The CipC-like antibiotic response protein of Aspergillaceae presents a mostly helical site where aromatic and aliphatic side chains lie among acids and bases. A binder has to bury the nonpolar groups without stranding the charges beside them. Nothing here is measured in the lab: the structures are computed, and each effect is called from a prediction of the interface.

Target sequence: MGFFDDDHENAQHHKEVYQKEGHEGHWSHDAIGGAAAYEAMKAFNDHQAKNGKPQDHAQAKQIAAGLATAAVTHLFETKGLNFIDKEKAEYRAKKDAEAAIDRHYQG

Starting minibinder: SPPLSKESSELLKIFLPEMRNFFEEGLKEMEDYVEKYRKEGNKKKLKKAEKYYKELKDLLENGNLDDEKVMDRLFDILIEMIKVVKANQ

The two are predicted to dock like this:
Amino acid sequence: MGFFDDDHENAQHHKEVYQKEGHEGHWSHDAIGGAAAYEAMKAFNDHQAKNGKPQDHAQAKQIAAGLATAAVTHLFETKGLNFIDKEKAEYRAKKDAEAAIDRHYQG
Amino acid sequence: SPPLSKESSELLKIFLPEMRNFFEEGLKEMEDYVEKYRKEGNKKKLKKAEKYYKELKDLLENGNLDDEKVMDRLFDILIEMIKVVKANQ
């Protein structure tokens, strides 16, 4: 069960039924997380303009993750998202922002 | 978010292809909810879900993802759809 279930996430042909039922919660924090990560990437450029380039890749990710968390808070306050799990949205936002930094510095 | 970004940074340009895929997956998810509400006979949710689905699809097909106003609207549509999904039944 466990090892090919992770592999099935990659293949995903019965995703449609099971993930619809559980996916309502997952999709909602993924959508908010993505929005926050987008805002964090915009803010990252402003941060560099004000404070200079990050010293290294790890600091860049740390800055991006912090901006992602702030962006989630801002979205929750401005869009009225009390019905959404904020911690899951923050986790997704940080992961997306960090992934963007990884591509930027490694590509 | 700033209303008038004059510039797509190199970082945003790396991020944007992932965002197109993200919205395409969101569109598939919305289509599934439209089908669900149609089968359930939930006319209120169906009407709203169909509207948001059509708006998102049109923006993805015709909009410029380099435009922050387009991106902001895409995210707003997803957020409004989440509210439809989470509304009392």
């Amino acid at each position: 069960m466990g090892f090919f279930d992770d592999d099935h996430e990659n293949a995903q042909h019965h995703k449609e039924v099971y993930q619809k039922e559980g996916h309502e919660g997952h999709w909602s924090h993924d959508a908010i997380g993505g929005a926050a990560a987008y805002e964090a990437m915009k803010a990252f450029n402003d941060h560099q303009a004000k404070n200079g380039k990050p010293q290294d890749h790890a600091q860049a990710k740390q800055i991006a993750a912090g901006l992602a968390t702030a962006a989630v808070t801002h979205l929750f306050e401005t869009k009225g998202l009390n019905f959404i799990d904020k911690e899951k949205a923050e986790y997704r936002a940080k992961k997306d922002a960090e992934a963007a930094i990884d591509r930027h510095y490694q590509g | 978010s700033p209303p008038l970004s004059k510039e797509s940074s190199e970082l945003l340009k790396i991020f944007l292809p992932e965002m197109r895929n993200f919205f395409e997956e969101g569109l598939k998810e919305m289509e599934d909810y439209v089908e669900k509400y149609r089968k359930e006979g939930n006319k209120k949710k169906l009407k709203k879900a169909e509207k948001y689905y059509k708006e998102l699809k049109d923006l993805l097909e015709n909009g410029n993802l380099d435009d922050e106003k387009v991106m902001d609207r895409l995210f707003d549509i997803l957020i409004e759809m989440i509210k439809v999904v989470k509304a009392n039944q």

The 89-residue binder meets the target with helix 1, which includes positions 7 to 40, and helix 3, which includes positions 68 to 86. Each variant is built on, and compared with, the current lead, initially the starting design. Residues belong to the binder unless assigned to the target.

## Variant 1

Y33F changes a tyrosine lying against target E24 and W27, and K83F a lysine that touches target F83 and hydrogen-bonds to the target's K79 backbone. The predicted effect is strongly favorable for binding, and this becomes the current lead. F33 adds target H23, while the binder's new F83 trades the hydrogen bond for contact with target L81. Nonpolar burial may explain the gain, though neither change is isolated.

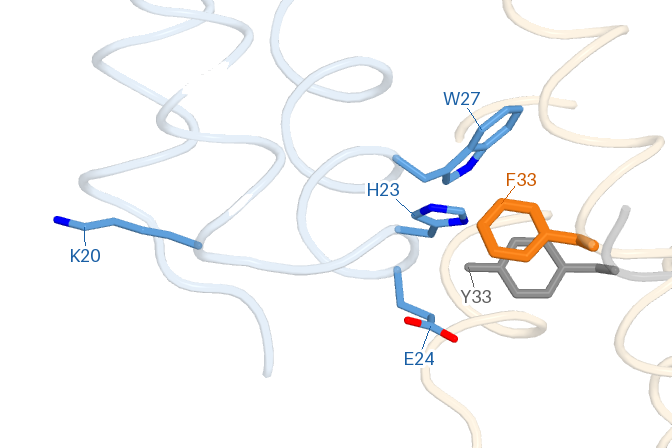
Y33F beside target H23, E24 and W27, with the old side chain gray, the new one orange and target residues blue. Only one of the repeated predictions is pictured each time, with dashes for its possible hydrogen bonds; the text counts only contacts that most of the models share.

## Variant 2

E7S replaces a glutamate grazing target N45, and V85L lengthens a valine resting on target E24. This binder should bind more avidly than the current lead, and it takes over. S7 gains a backbone hydrogen bond to target N45, and L85 reaches target W27, plausibly covering more of its indole ring.

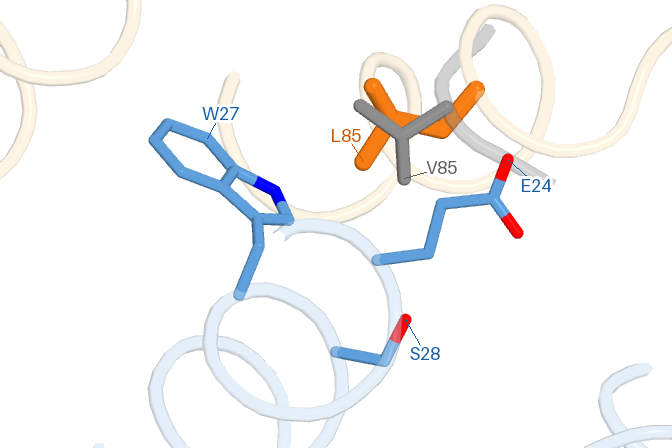
V85L near target E24, W27 and S28.

## Variant 3

I14V and G26Q change residues that only brush target R103 and W27, respectively. F83K removes the ring on target L81 and F83, while K86F replaces a lysine on target F83. With these introduced, the modelled complex is tighter, and all four are carried forward.

Q26 packs against target W27 and hydrogen-bonds to it, and F86 spans target E24, F83 and I84. K83 regains its hydrogen bond, and V14 grazes target H104. The ring at 86 may take over covering the target's nonpolar loop.

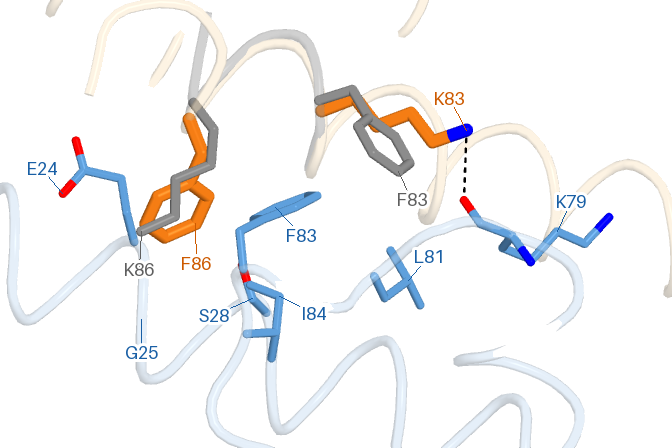
K86F and F83K near target E24, K79, L81, F83 and I84.

## Variant 4

Q26F, L78G and L85Y change three residues on target W27, and D76R replaces the salt-bridge partner of target K79. The predicted effect is strongly unfavorable, so the current lead stays. The binder shifts: F26 lacks the hydrogen bond, G78 loses contact, and R76 faces a like charge. These losses probably outweigh the new hydrogen bond from Y85 to target E24.

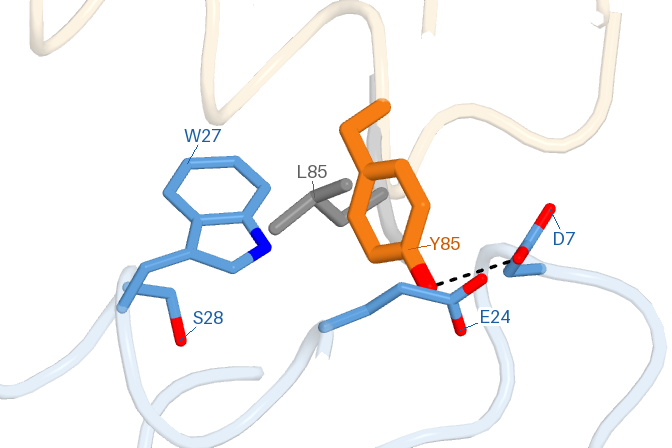
L85Y near target E24, W27 and S28.

## Variant 5

V14A trims a residue at the edge of target H104, and F15L replaces a ring on target M41 and A100. The variant should bind about as avidly as the current lead, which is retained. A14 has no steady contact and L15 keeps only target A100, suggesting that a smaller nonpolar group suffices at 15.

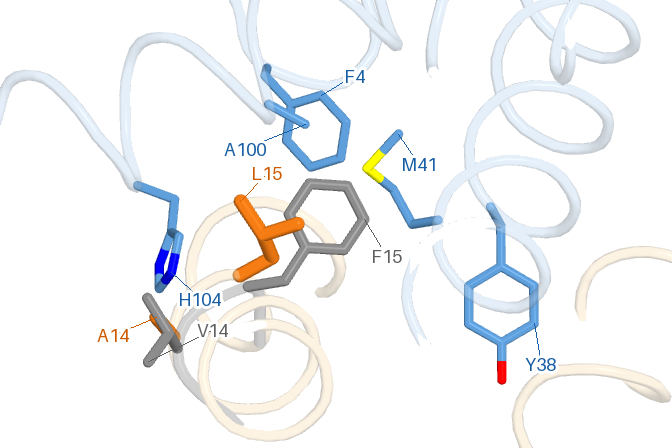
F15L and V14A near target Y38, M41, A100 and H104.

## Variant 6

S9T changes a serine grazing target N45, and E18R reverses a charge paired with target R103. The modelled complex is essentially no different, and neither change is kept. T9 makes no steady contact, and R18 still lies against target R103 despite the like charge. The salt bridge appears to contribute little.

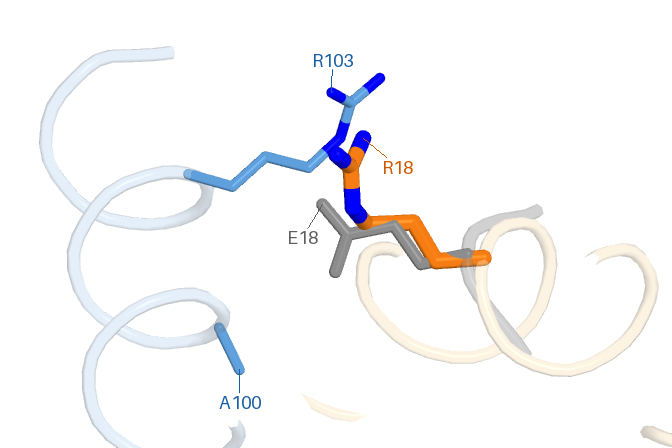
E18R near target A100 and R103.

## Variant 7

L12Q and F15R make polar two residues that cover target Y38, K42, M41 and A100. E29V removes a hydrogen bond to target H23, and M71F changes a contact with target Y38. The predicted effect is strongly unfavorable, and the variant is dropped. The binder moves, with Q12 and R15 only skimming the target, though V29 and F71 still touch target W27 and Y38, respectively. Charge at the nonpolar contact of position 15 is one likely cost.

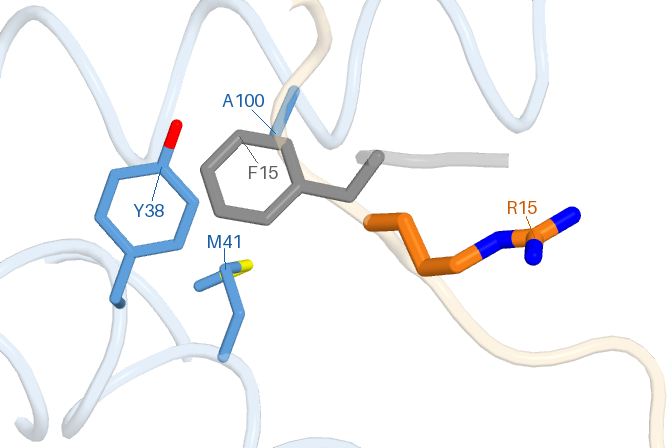
F15R near target Y38, M41 and A100.

## Variant 8

E18M removes the salt bridge to target R103, and E29D shortens the glutamate on target H23 and W27. This binder should bind about as avidly as the current lead, which stands. M18 rests on target A99, A100 and R103, and D29 preserves the hydrogen bond to target H23. Again, position 18 seems not to need an acid.

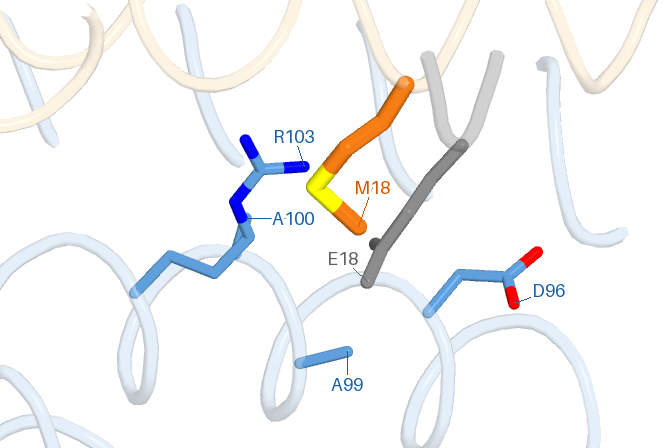
E18M near target A99, A100 and R103.

## Variant 9

F15D replaces the ring on target M41 and A100, F33M and L85G change residues on target E24 and W27, and D72S removes a salt bridge to target K42. With these introduced, the modelled complex is weaker, and none is kept. The binder repositions, leaving D15 and G85 with marginal contacts and S72 with no steady one, while M33 misses target H23. Lost nonpolar packing at both ends of the site is a plausible cause.

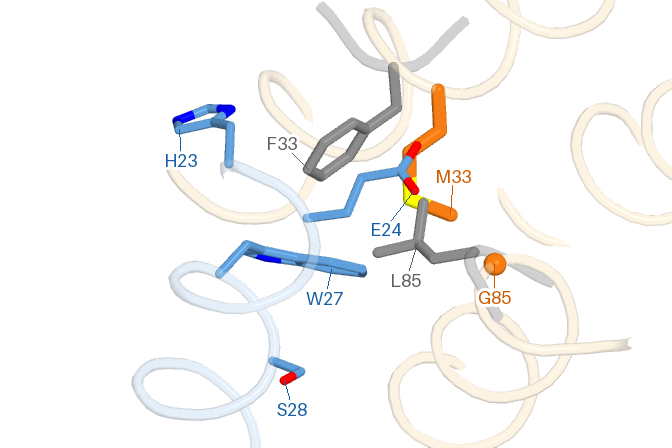
F33M and L85G near target H23, E24 and W27.

## Variant 10

S8N changes a contact with target N45, Q26M and L85A change residues on target W27, and F86E replaces the ring on target E24, F83 and I84. The predicted effect is unfavorable, and the current lead remains. N8 only grazes the target, while M26 keeps target W27 and adds D30 and A31. A85 no longer reaches target W27, and E86 puts a carboxylate against the nonpolar loop; either could account for the loss.

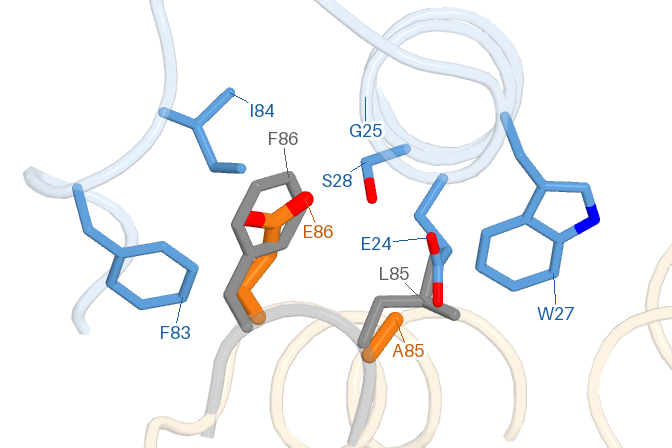
F86E and L85A near target E24, W27, F83 and I84.

## Variant 11

L12R changes the leucine on target Y38 and K42, and V14I a valine near target H104. Q26G and F33Y restore two starting residues at target W27. The variant should bind less avidly than the current lead and is set aside. R12 keeps the leucine's partners, and I14 contacts target R103 and H104. G26 almost loses target W27, and Y33 loses target H23, so thinner coverage there may be responsible, as may R12's charge beside target K42.

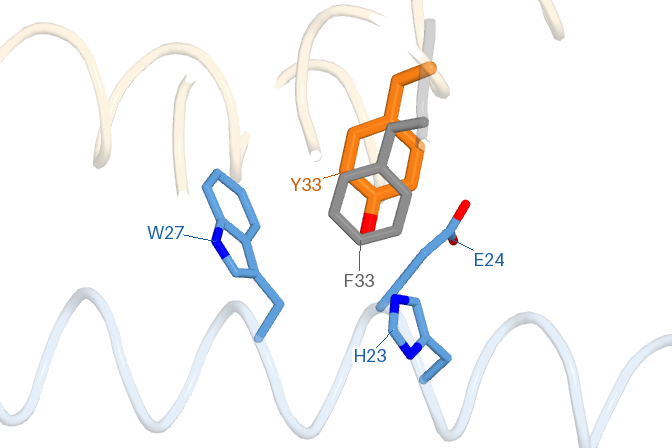
F33Y near target H23, E24 and W27.

## Variant 12

S8N again changes the contact with target N45. E29Y and M30F put rings in place of residues on target W27, and F86V shrinks the ring on the target loop. The modelled complex is weaker, and the changes are discarded. In a shifted arrangement, N8 moves to target K42, Y29 lacks the hydrogen bond to target H23, and V86 touches only target F83. Both new rings meet target W27, but apparently do not compensate.

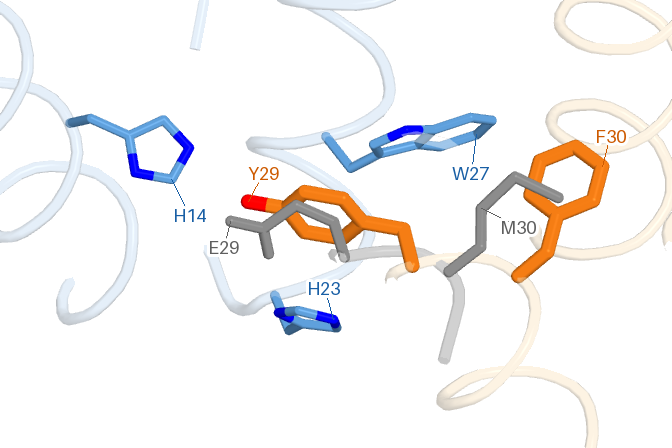
E29Y and M30F near target H23 and W27.

## Variant 13

Q26F replaces the glutamine hydrogen-bonded to target W27, and L85V shortens the leucine on target E24 and W27. The predicted effect is strongly unfavorable, leaving the current lead in place. Both new residues touch target W27, but the binder shifts and M30 and L78 lose that ring. Earlier leads accommodate V85, and variant 4 also carries Q26F, so a poorly fitting phenylalanine at 26 is the likelier cause.

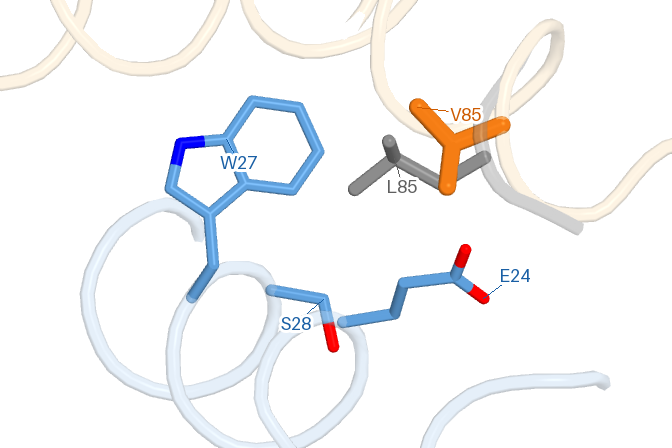
L85V near target E24, W27 and S28.

## Variant 14

F15W enlarges the ring on target M41 and A100, and E40L changes a residue with no steady target contact. This binder should bind about as avidly as the current lead and is not adopted. W15 adds target A37 and Y38, while L40 stays clear. Position 15 seems to accept nonpolar side chains of varied size without rewarding bulk.

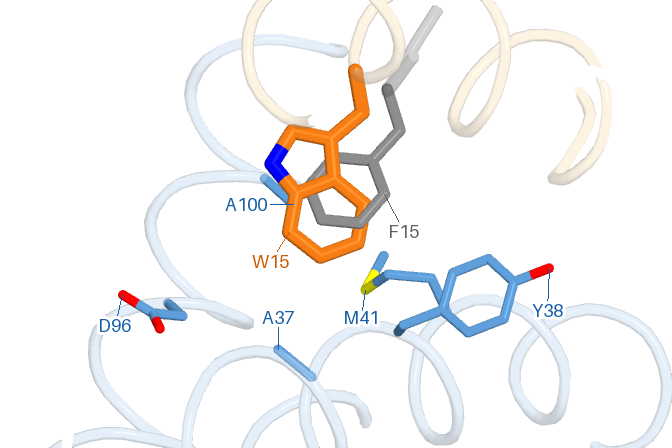
F15W near target A37, Y38, M41 and A100.

## Variant 15

E29Q neutralizes the glutamate on target H23 and W27, and E40Y changes a residue outside the interface. The modelled complex is essentially no different, so the current lead holds. Y40 makes no steady contact, and Q29 retains the hydrogen bond to target H23, suggesting that the charge at 29 is dispensable.

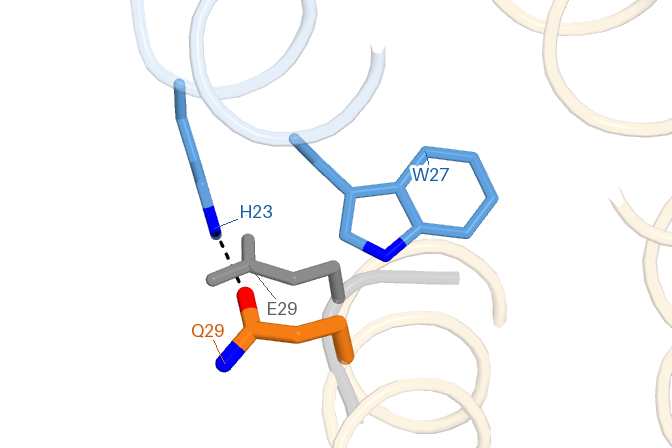
E29Q near target H23 and W27.

## Variant 16

S8W enlarges the serine on target N45, Q26R and L85E put charges in place of residues on target W27, and F86L changes the ring on the target loop. The predicted effect is strongly unfavorable, and the variant is dropped. The binder shifts, with W8 spreading over target Y38, M41, K42 and N45, R26 pairing with target D30, and L86 keeping its partners. E85 loses target W27 and sits near the like charge of target E24, a probable penalty.

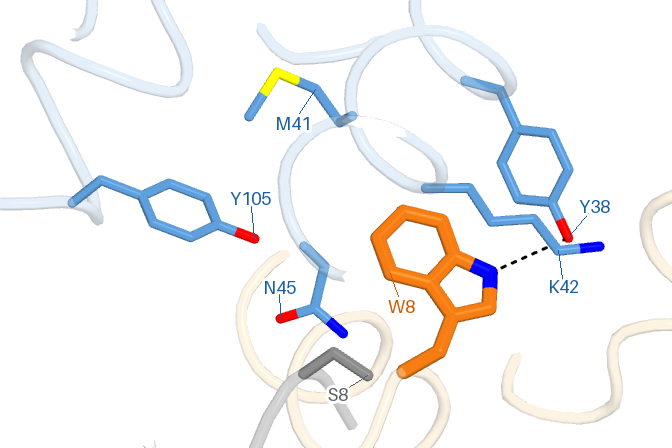
S8W near target Y38, M41, K42 and N45, with the old binder laid onto the new pose.

## Variant 17

S9A changes the serine grazing target N45, and L12Q the leucine on target Y38 and K42. The variant should bind about as avidly as the current lead, which is kept. A9 has no steady contact, and Q12 hydrogen-bonds to target Y38, perhaps offsetting the lost packing. L12Q alone is therefore unlikely to explain variant 7.

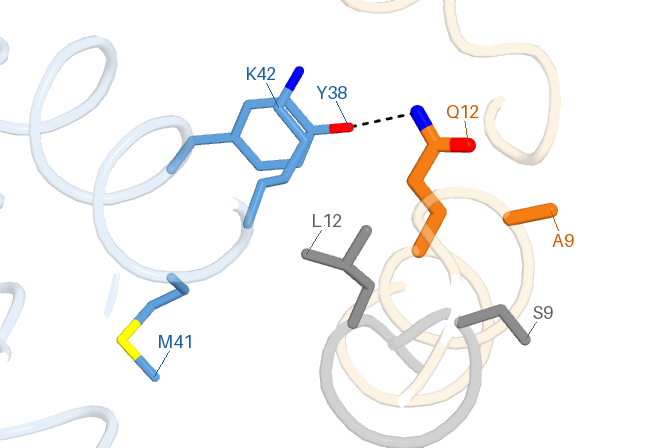
L12Q and S9A near target Y38, M41 and K42.

## Variant 18

Q26G removes the side chain on target W27, and F86K replaces the ring on target E24, F83 and I84. The modelled complex is weaker, and neither change is kept. G26 retains only a backbone hydrogen bond to target W27, and K86 loses target E24. This suggests that Q26, F86 or both contribute to the gain in variant 3.

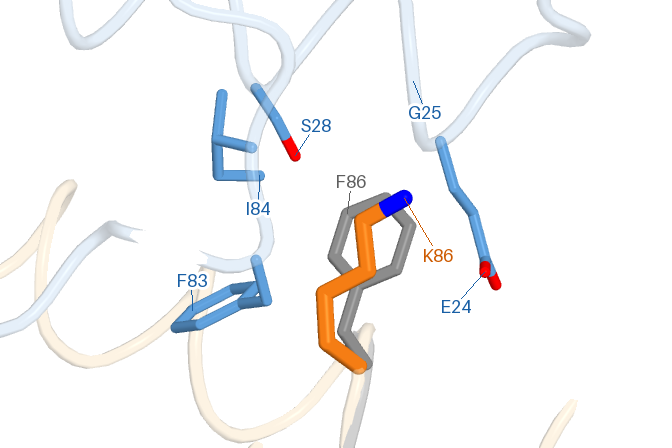
F86K near target E24, F83 and I84.

## The resulting design

The best design overall is variant 3, which carries E7S, I14V, G26Q, Y33F, V85L and K86F. It is predicted to bind far better than the starting design, with a confidently modelled interface.

Final sequence: SPPLSKSSSELLKVFLPEMRNFFEEQLKEMEDFVEKYRKEGNKKKLKKAEKYYKELKDLLENGNLDDEKVMDRLFDILIEMIKVLFANQ

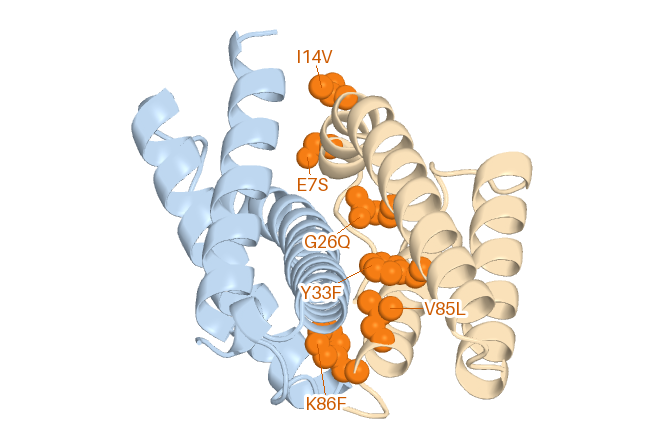
The whole final complex, with the target pale blue, the binder pale orange and side chains that differ from the start as orange spheres.

## What the predictions favor

The predictions favor enclosing target W27 between the two binder helices, using Q26, E29, M30 and F33 from helix 1 and L78, M81, I82 and L85 from helix 3. The preferred side chains are a hydrogen-bonding glutamine at 26, phenylalanine at 33 and leucine at 85, with phenylalanine at 86 covering target F83 and I84. Most of these preferences are inferred from combined changes. F75, on target G34, A35 and Y38, is untested.

Position 29 accepts glutamate, aspartate or glutamine, each hydrogen-bonded to target H23. Position 15 suits leucine, phenylalanine or tryptophan, while 9, 14, 18 and 40 appear permissive. The predictions argue against charge at 15, phenylalanine at 26, and a very small or acidic residue at 85. They also suggest keeping L78 and the pairing of D76 with target K79, and avoiding added bulk that moves the binder off its close fit around target W27.